# Editing a minibinder against LptC

The target is LptC from Prosthecochloris, the periplasmic protein of the lipopolysaccharide export ABC transporter. The sequence used here may cover just one domain.

Target sequence: MQFVGENAPVQESWDITITLDSRGRSRIELKAAHLSEYRDDKSITRELDGGVEAVFSDSSGVTTATIHAEKGTIHPNGDLEAFNDVILTSADRTVIKTSYIKRFASTSRLWTDRYIVIEKPSETIRGYGLESDDALKNYTIFKASGEAELKP

Starting minibinder, 92 residues: GIELRLKVKDDEVKLRAKNLDTGETIRLTLSGDYELDIRVEDGALKIFFKADGPVKVNPPFPDDPDVIDLTPLAEEFGDGFRLKIRFKSDDN

Modelled complex:
Amino acid sequence: MQFVGENAPVQESWDITITLDSRGRSRIELKAAHLSEYRDDKSITRELDGGVEAVFSDSSGVTTATIHAEKGTIHPNGDLEAFNDVILTSADRTVIKTSYIKRFASTSRLWTDRYIVIEKPSETIRGYGLESDDALKNYTIFKASGEAELKP
Amino acid sequence: GIELRLKVKDDEVKLRAKNLDTGETIRLTLSGDYELDIRVEDGALKIFFKADGPVKVNPPFPDDPDVIDLTPLAEEFGDGFRLKIRFKSDDN
Repeated sequence: MQFVGENAPVQESWDITITLDSRGRSRIELKAAHLSEYRDDKSITRELDGGVEAVFSDSSGVTTATIHAEKGTIHPNGDLEAFNDVILTSADRTVIKTSYIKRFASTSRLWTDRYIVIEKPSETIRGYGLESDDALKNYTIFKASGEAELKP
Repeated sequence: GIELRLKVKDDEVKLRAKNLDTGETIRLTLSGDYELDIRVEDGALKIFFKADGPVKVNPPFPDDPDVIDLTPLAEEFGDGFRLKIRFKSDDN
């Protein structure tokens, strides 16, 4: 669909894969059905849609987390955002569902101020706001409630 | 069996629960105004919580003399064990 508007992309690509390295410390592989690039002065913003998958790996190449969403943005400074039906899954089977998540390139940390649901085999936690490492090992939730169970 | 340990200090409670047979461990820190409800039902340890401050999931748990080991009480009462802790501050 062609929209009549002011901001047309300078380039579009389909079925893309983008690899981002965090100075040898971690690797992010992004896949999306469609990519639009927008130029503003000397910077390029990349908009992803049609389904987005991000795979996070540590320095040894081991997958630590995955993110699925409907849309995403890659900012010129390396910050990443994911929108709509966001599902994060960690290697230890933690599943986080939210409408929005951001990763800061400078700290490699994940953040949201939206409602979240966290599901683990023995725990369910709900809240508003999350701060976490990008492997979902240690995290803080705000205005949270939840339940956990240790079976016999 | 189930190991159950708490550390309570003002508007913060730290919890560690562990299934000694499987090694499964739950660690939580609740901050601010909170409710923590722990009970044993059908041999399972069930934990319900709510907090208006930060809730840390899987934080380190302290090893100091202020830690309260509730394992003997949980073993003694079994399915009758229940513990409820609540904190509320006037200066929220």

The site consists mostly of β-strands and spans target residues Lys120 to Ile125 and Lys137 to Pro152. Binder strand 5 pairs through backbone hydrogen bonds with the target's Ala144 to Leu150, while strand 6 pairs with its Tyr139 and Ile141. All structures and binding effects here are computed rather than measured, so they may be mistaken. Every edit is in the binder, and each variant is built on the best design so far and compared with it.

## The margins of the interface

Lys18Arg, in strand 2, leaves predicted affinity about the same. Both side chains are long and positive, and each only grazes the target's Leu150. The edit is not kept.

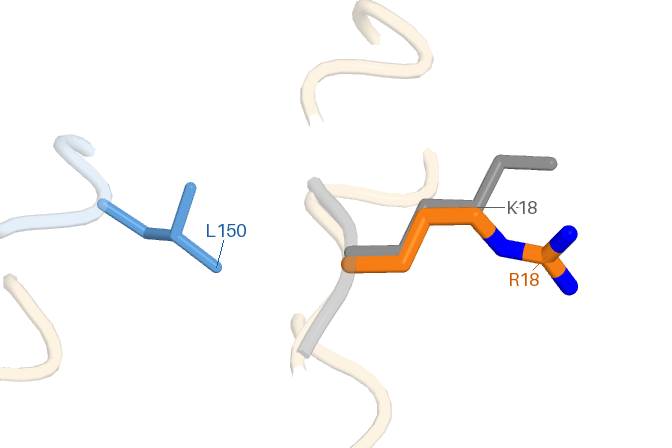
Lys18Arg beside target Leu150, with the old side chain in gray, the new one in orange and the target in blue. Only one of the repeated predictions is pictured each time, with dashes for its possible hydrogen bonds; a bond that most other predictions lack is treated as absent in the text.

Val67Thr, in a loop, also makes little difference to the prediction. Threonine replaces a methyl group with a hydroxyl, but neither residue has lasting contact with the target. The starting design stays.

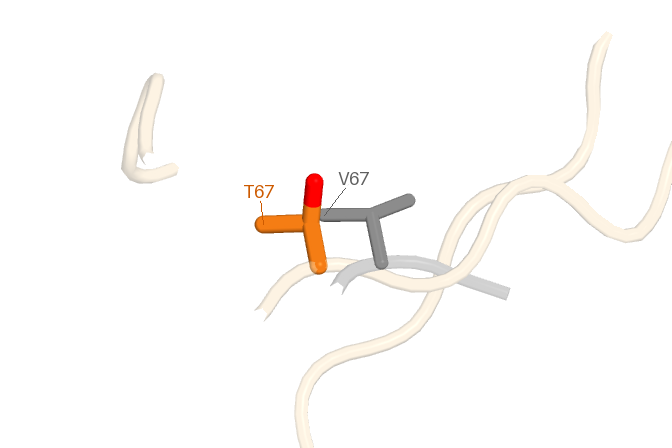
Val67Thr, with no target residue near enough to be drawn.

## The middle of strand 5

Phe49Tyr comes out ahead in the prediction and gives the best design so far. Both rings rest against the target's Ser145 and Gly146, and the backbone hydrogen bond to Gly146 remains. Tyrosine adds a hydroxyl but loses the contact with target Ile125, so the contacts do not explain the gain.

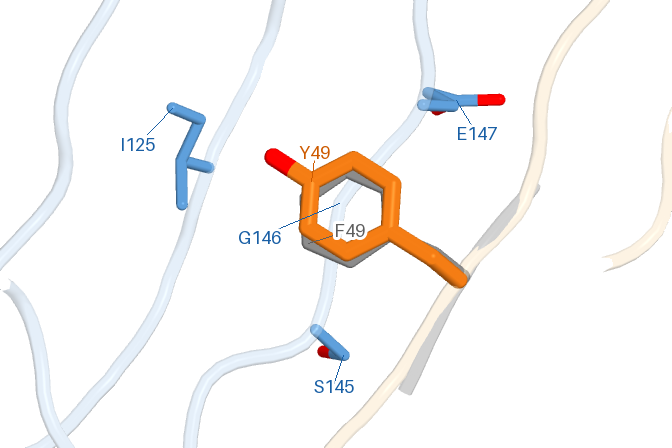
Phe49Tyr with target Ile125, Ser145, Gly146 and Glu147.

With Tyr49Phe and the loop edit Pro62Val together, computed binding goes down. Phenylalanine again reaches target Ile125, while neither residue at position 62 settles against the target. Undoing the previous edit could account for the drop, though Pro62Val may contribute. Neither edit is kept.

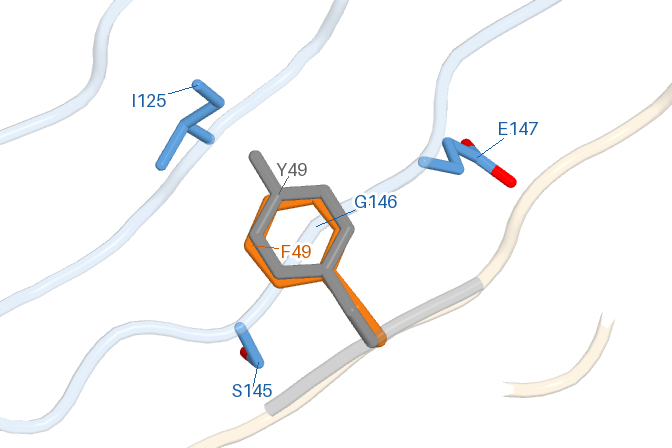
Tyr49Phe with target Ile125 and Ser145 to Glu147.

## Strand 1, beside target Leu150

Ile2Ser makes the design far less likely to bind, by the model, and is discarded. Isoleucine lies against the target's Leu150, a natural pairing of hydrophobic side chains, whereas the serine variant cannot be placed reliably on the target. A small polar residue may weaken this patch or the binder's own fold.

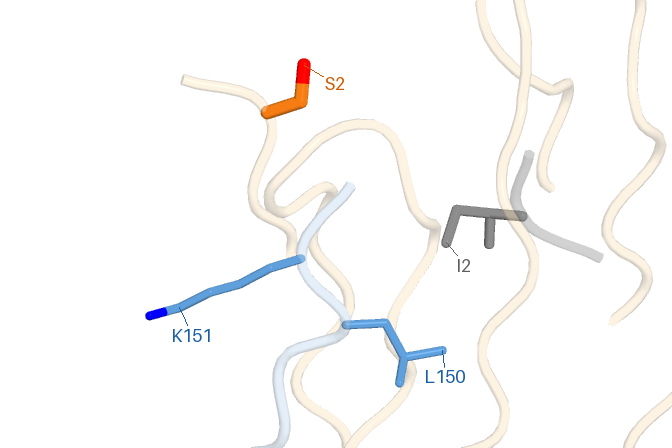
Ile2Ser, overlaid on the earlier design's pose, near target Leu150 and Lys151.

## Along the paired strands

Pro54Ile, in strand 6, has a negative predicted effect, so proline stays. Isoleucine keeps proline's contact with target Phe142 and also reaches Thr140. Binder Gly53 gains a backbone hydrogen bond to target Lys143, while binder Ile26 loses touch with target Glu123. The branched side chain may shift the overall fit; added contacts need not mean a better design.

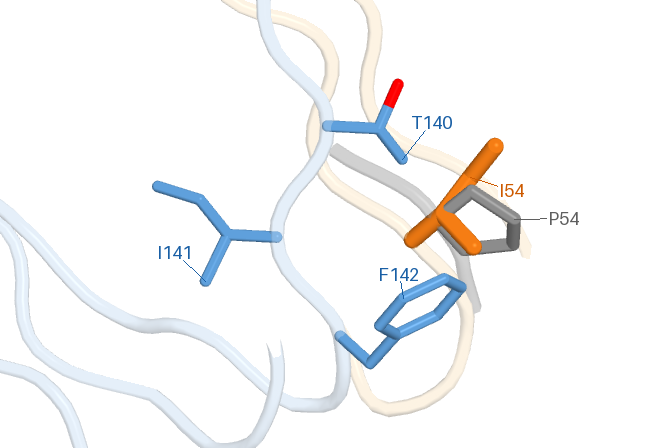
Pro54Ile with target Thr140, Ile141 and Phe142.

After Lys50Pro, in strand 5, predicted affinity decreases sharply. Lysine sits against target Ser145, but with proline the model finds no dependable arrangement of the complex. Proline lacks an amide hydrogen and restricts the backbone, so it probably distorts the pairing strand. Lysine is retained.

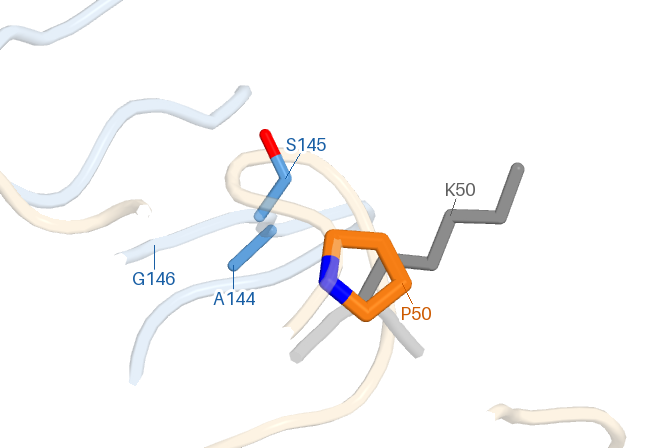
Lys50Pro, overlaid on the earlier design's pose, with target Ala144, Ser145 and Gly146.

Lys46Arg and Phe48Arg, on the same strand, together come out about level in the prediction. Arg46 still lies against target Glu149 and adds a salt bridge to it. Arg48 trades the ring's packing against target Glu147 for a salt bridge. The charges match, but the cost of drawing them away from water may cancel the benefit. The pair is not carried forward.

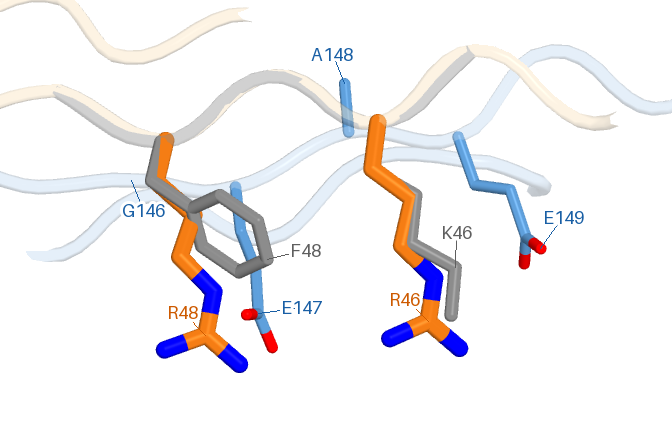
Lys46Arg and Phe48Arg opposite target Gly146 to Glu149.

A variant combining Ala51Asp in strand 5 with Val55Thr in strand 6 falls far behind in the prediction. Beforehand, Ala51 shares a backbone hydrogen bond with target Ala144, and Val55 nestles against that alanine while pairing with target Ile141. Afterward, the binder's placement is uncertain. Polar groups may be unwelcome in this nonpolar spot, but the effects of the two edits cannot be separated. Both are dropped.

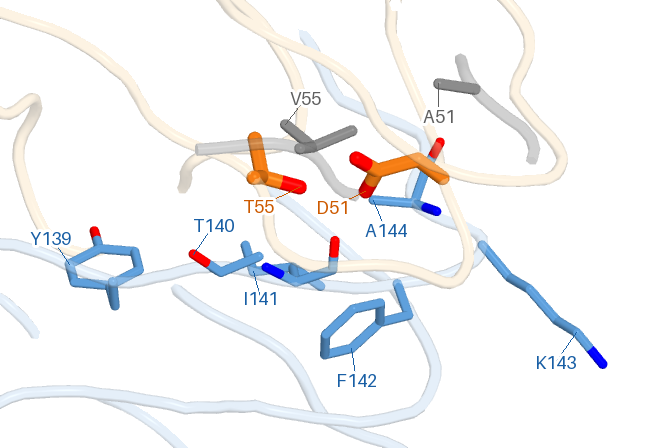
Ala51Asp and Val55Thr, overlaid on the earlier design's pose, with target Tyr139 to Ala144.

For Lys18Met with Val55His, the predicted effect is strongly negative, and neither is kept. Methionine, like lysine, only brushes target Leu150. Histidine preserves valine's contacts and also presses against target Ile125 and Ile141. Elsewhere, binder Tyr49 gains a hydrogen bond to target Glu123, binder Ile26 loses contact with that glutamate, and binder Asn58 loses its hydrogen bonds to target Lys137 and Asn138. A larger, polar ring may disturb the fit among the isoleucines, although this variant does not isolate it.

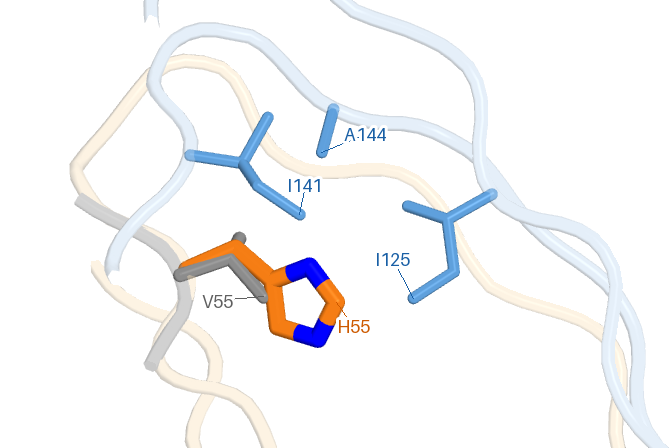
Val55His among target Ile125, Ile141 and Ala144.

## The ends of the paired strands

With Leu45Asn, early in strand 5, computed binding goes down. The backbone still pairs with target Leu150, but the side chain no longer leans on it, and binder Ala44 picks up a contact with target Lys151. A polar amide probably suits these hydrophobic surroundings less well. Leucine stays.

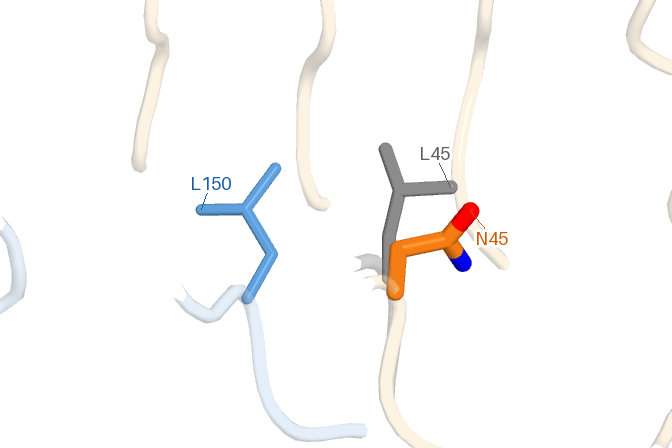
Leu45Asn beside target Leu150.

When Pro54Ala in strand 6 joins Leu73Asn in a loop, predicted affinity increases. Alanine keeps the contact with target Phe142, and position 73 has no persistent target contact before or after. Binder Ile2 now reaches target Pro152, binder Ala44 meets target Lys151, and binder Gly53 forms a backbone hydrogen bond with target Lys143. Binder Leu45 and Val57 lose their packing against target Leu150 and Ile125, respectively.

Alanine may let the strand pairing extend without adding bulk. However, the same Gly53 bond appears with Pro54Ile, which falls behind, and Leu73Asn could act through the binder's fold. Neither edit can be credited alone, and both join Tyr49 in the best design so far.

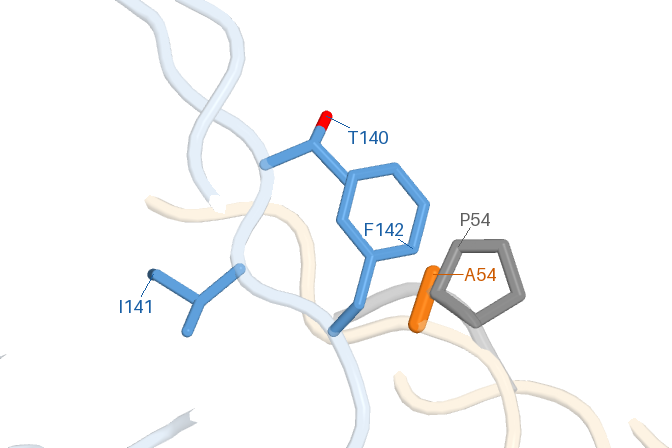
Pro54Ala with target Thr140, Ile141 and Phe142.

Lys46Phe in strand 5 and Lys56Ser in strand 6 make this design less likely to bind, by the model. Phe46 still touches target Glu149 but offers it no opposite charge, and Ser56 replaces packing against target Thr140 with a hydrogen bond. Binder Leu45 regains target Leu150, while binder Ile2 loses both that leucine and Pro152. The hydrogen bond from binder Glu24 to target Ser122 also goes. Either the lost charges or these shifts could matter, and both lysines stay.

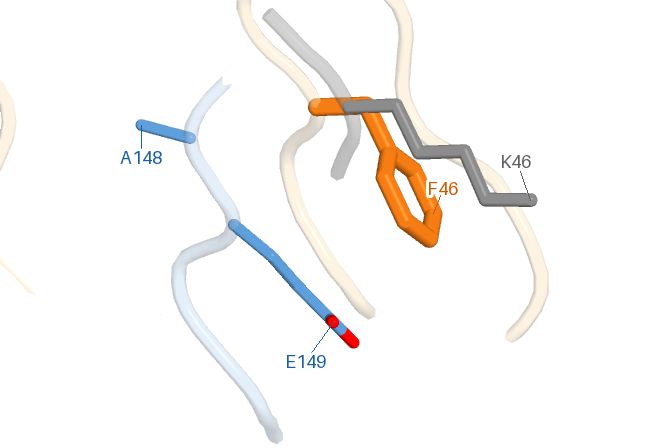
Lys46Phe with target Ala148 and Glu149.

## Opposite target Ser145 and Gly146

Tyr49Phe with Lys50Gln leaves computed binding essentially unchanged. Phenylalanine keeps tyrosine's contacts and adds target Ile125 and Glu147, while glutamine rests on target Ser145 as lysine does. Binder Ile2 and Phe77 lose contact with target Pro152, and binder Glu24 loses its bond to target Ser122. A charge at position 50 seems dispensable, but the pair is not adopted.

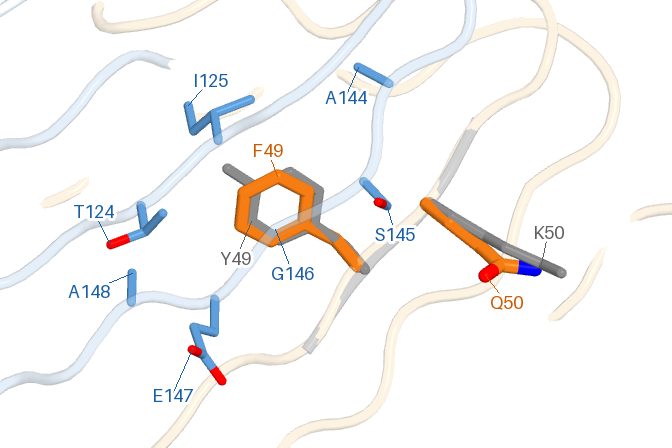
Tyr49Phe and Lys50Gln with target Thr124, Ile125 and Ala144 to Ala148.

Tyr49Phe alone has a roughly neutral predicted effect, so tyrosine stays. The ring again adds target Ile125 and Glu147, while binder Ile2, Glu24 and Ala44 lose their respective contacts with target Pro152, Ser122 and Lys151. Tyrosine's earlier advantage appears to depend on the rest of the sequence.

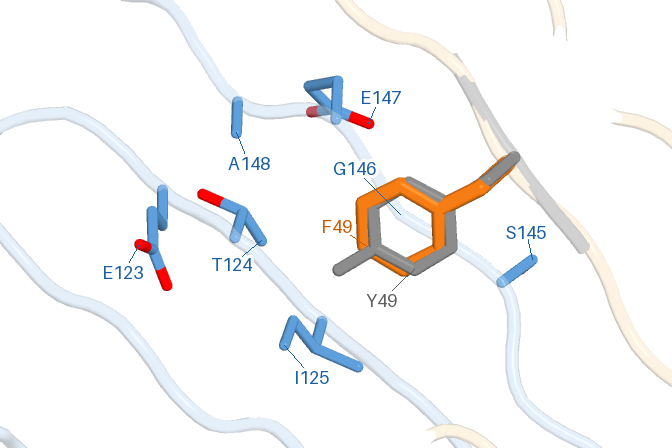
Tyr49Phe with target Glu123 to Ile125 and Ser145 to Ala148.

Combining Lys18Arg with Tyr49Phe gives a design about as likely to bind, by the model, and it is not kept. Arg18 only skims target Leu150, and Phe49 makes the same added contacts. Binder Leu45 regains target Leu150, binder Ile2 loses target Leu150 and Pro152, and binder Ala44 loses target Lys151. Since Ile2 can shed these contacts at little predicted cost, the damage from Ile2Ser may owe more to the binder's own packing.

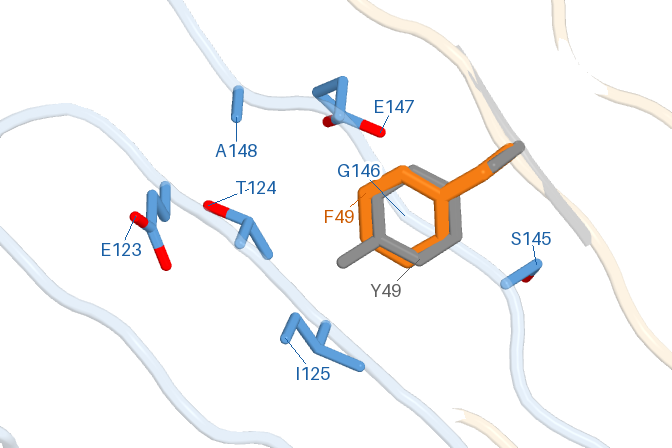
Tyr49Phe near target Glu123 to Ile125 and Ser145 to Ala148.

## The whole interface

The best design overall carries Phe49Tyr, Pro54Ala and Leu73Asn. It comes out far ahead of the start in the prediction, and its interface is modelled with confidence.

Final sequence: GIELRLKVKDDEVKLRAKNLDTGETIRLTLSGDYELDIRVEDGALKIFYKADGAVKVNPPFPDDPDVIDLTPNAEEFGDGFRLKIRFKSDDN

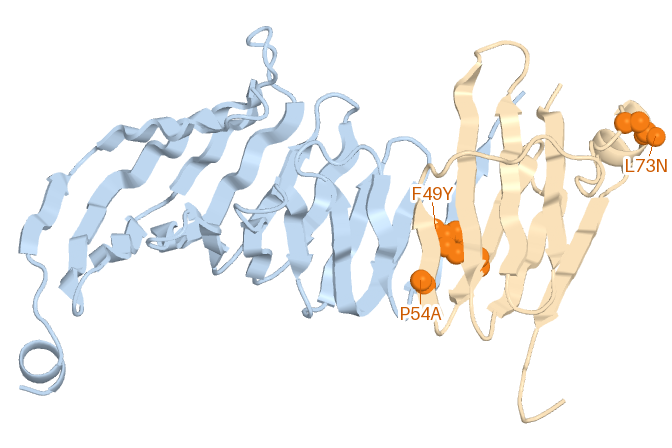
The final complex, with the target in pale blue, the binder in pale orange and the side chains that differ from the start as orange spheres.

The predictions favor a binder that grips this target through strand pairing, carried by the backbones of binder residues 45, 47, 49, 51, 53, 55 and 57. They favor hydrophobic side chains at binder positions 2 and 45, near target Leu150, and compact nonpolar ones at 51 and 55, although that evidence comes from paired edits. Either aromatic ring serves at 49, with tyrosine level or ahead. Alanine at 54 does well alongside Asn73, whereas isoleucine at 54 falls behind proline.

Nothing tried improves on the lysines at 46 and 56, and extra salt bridges to the target's Glu147 and Glu149 bring no predicted gain. The changes to avoid, by the model, are proline within strand 5, polar replacements at 2 and 45, and polar or bulky groups beside the target's Ile141 and Ala144.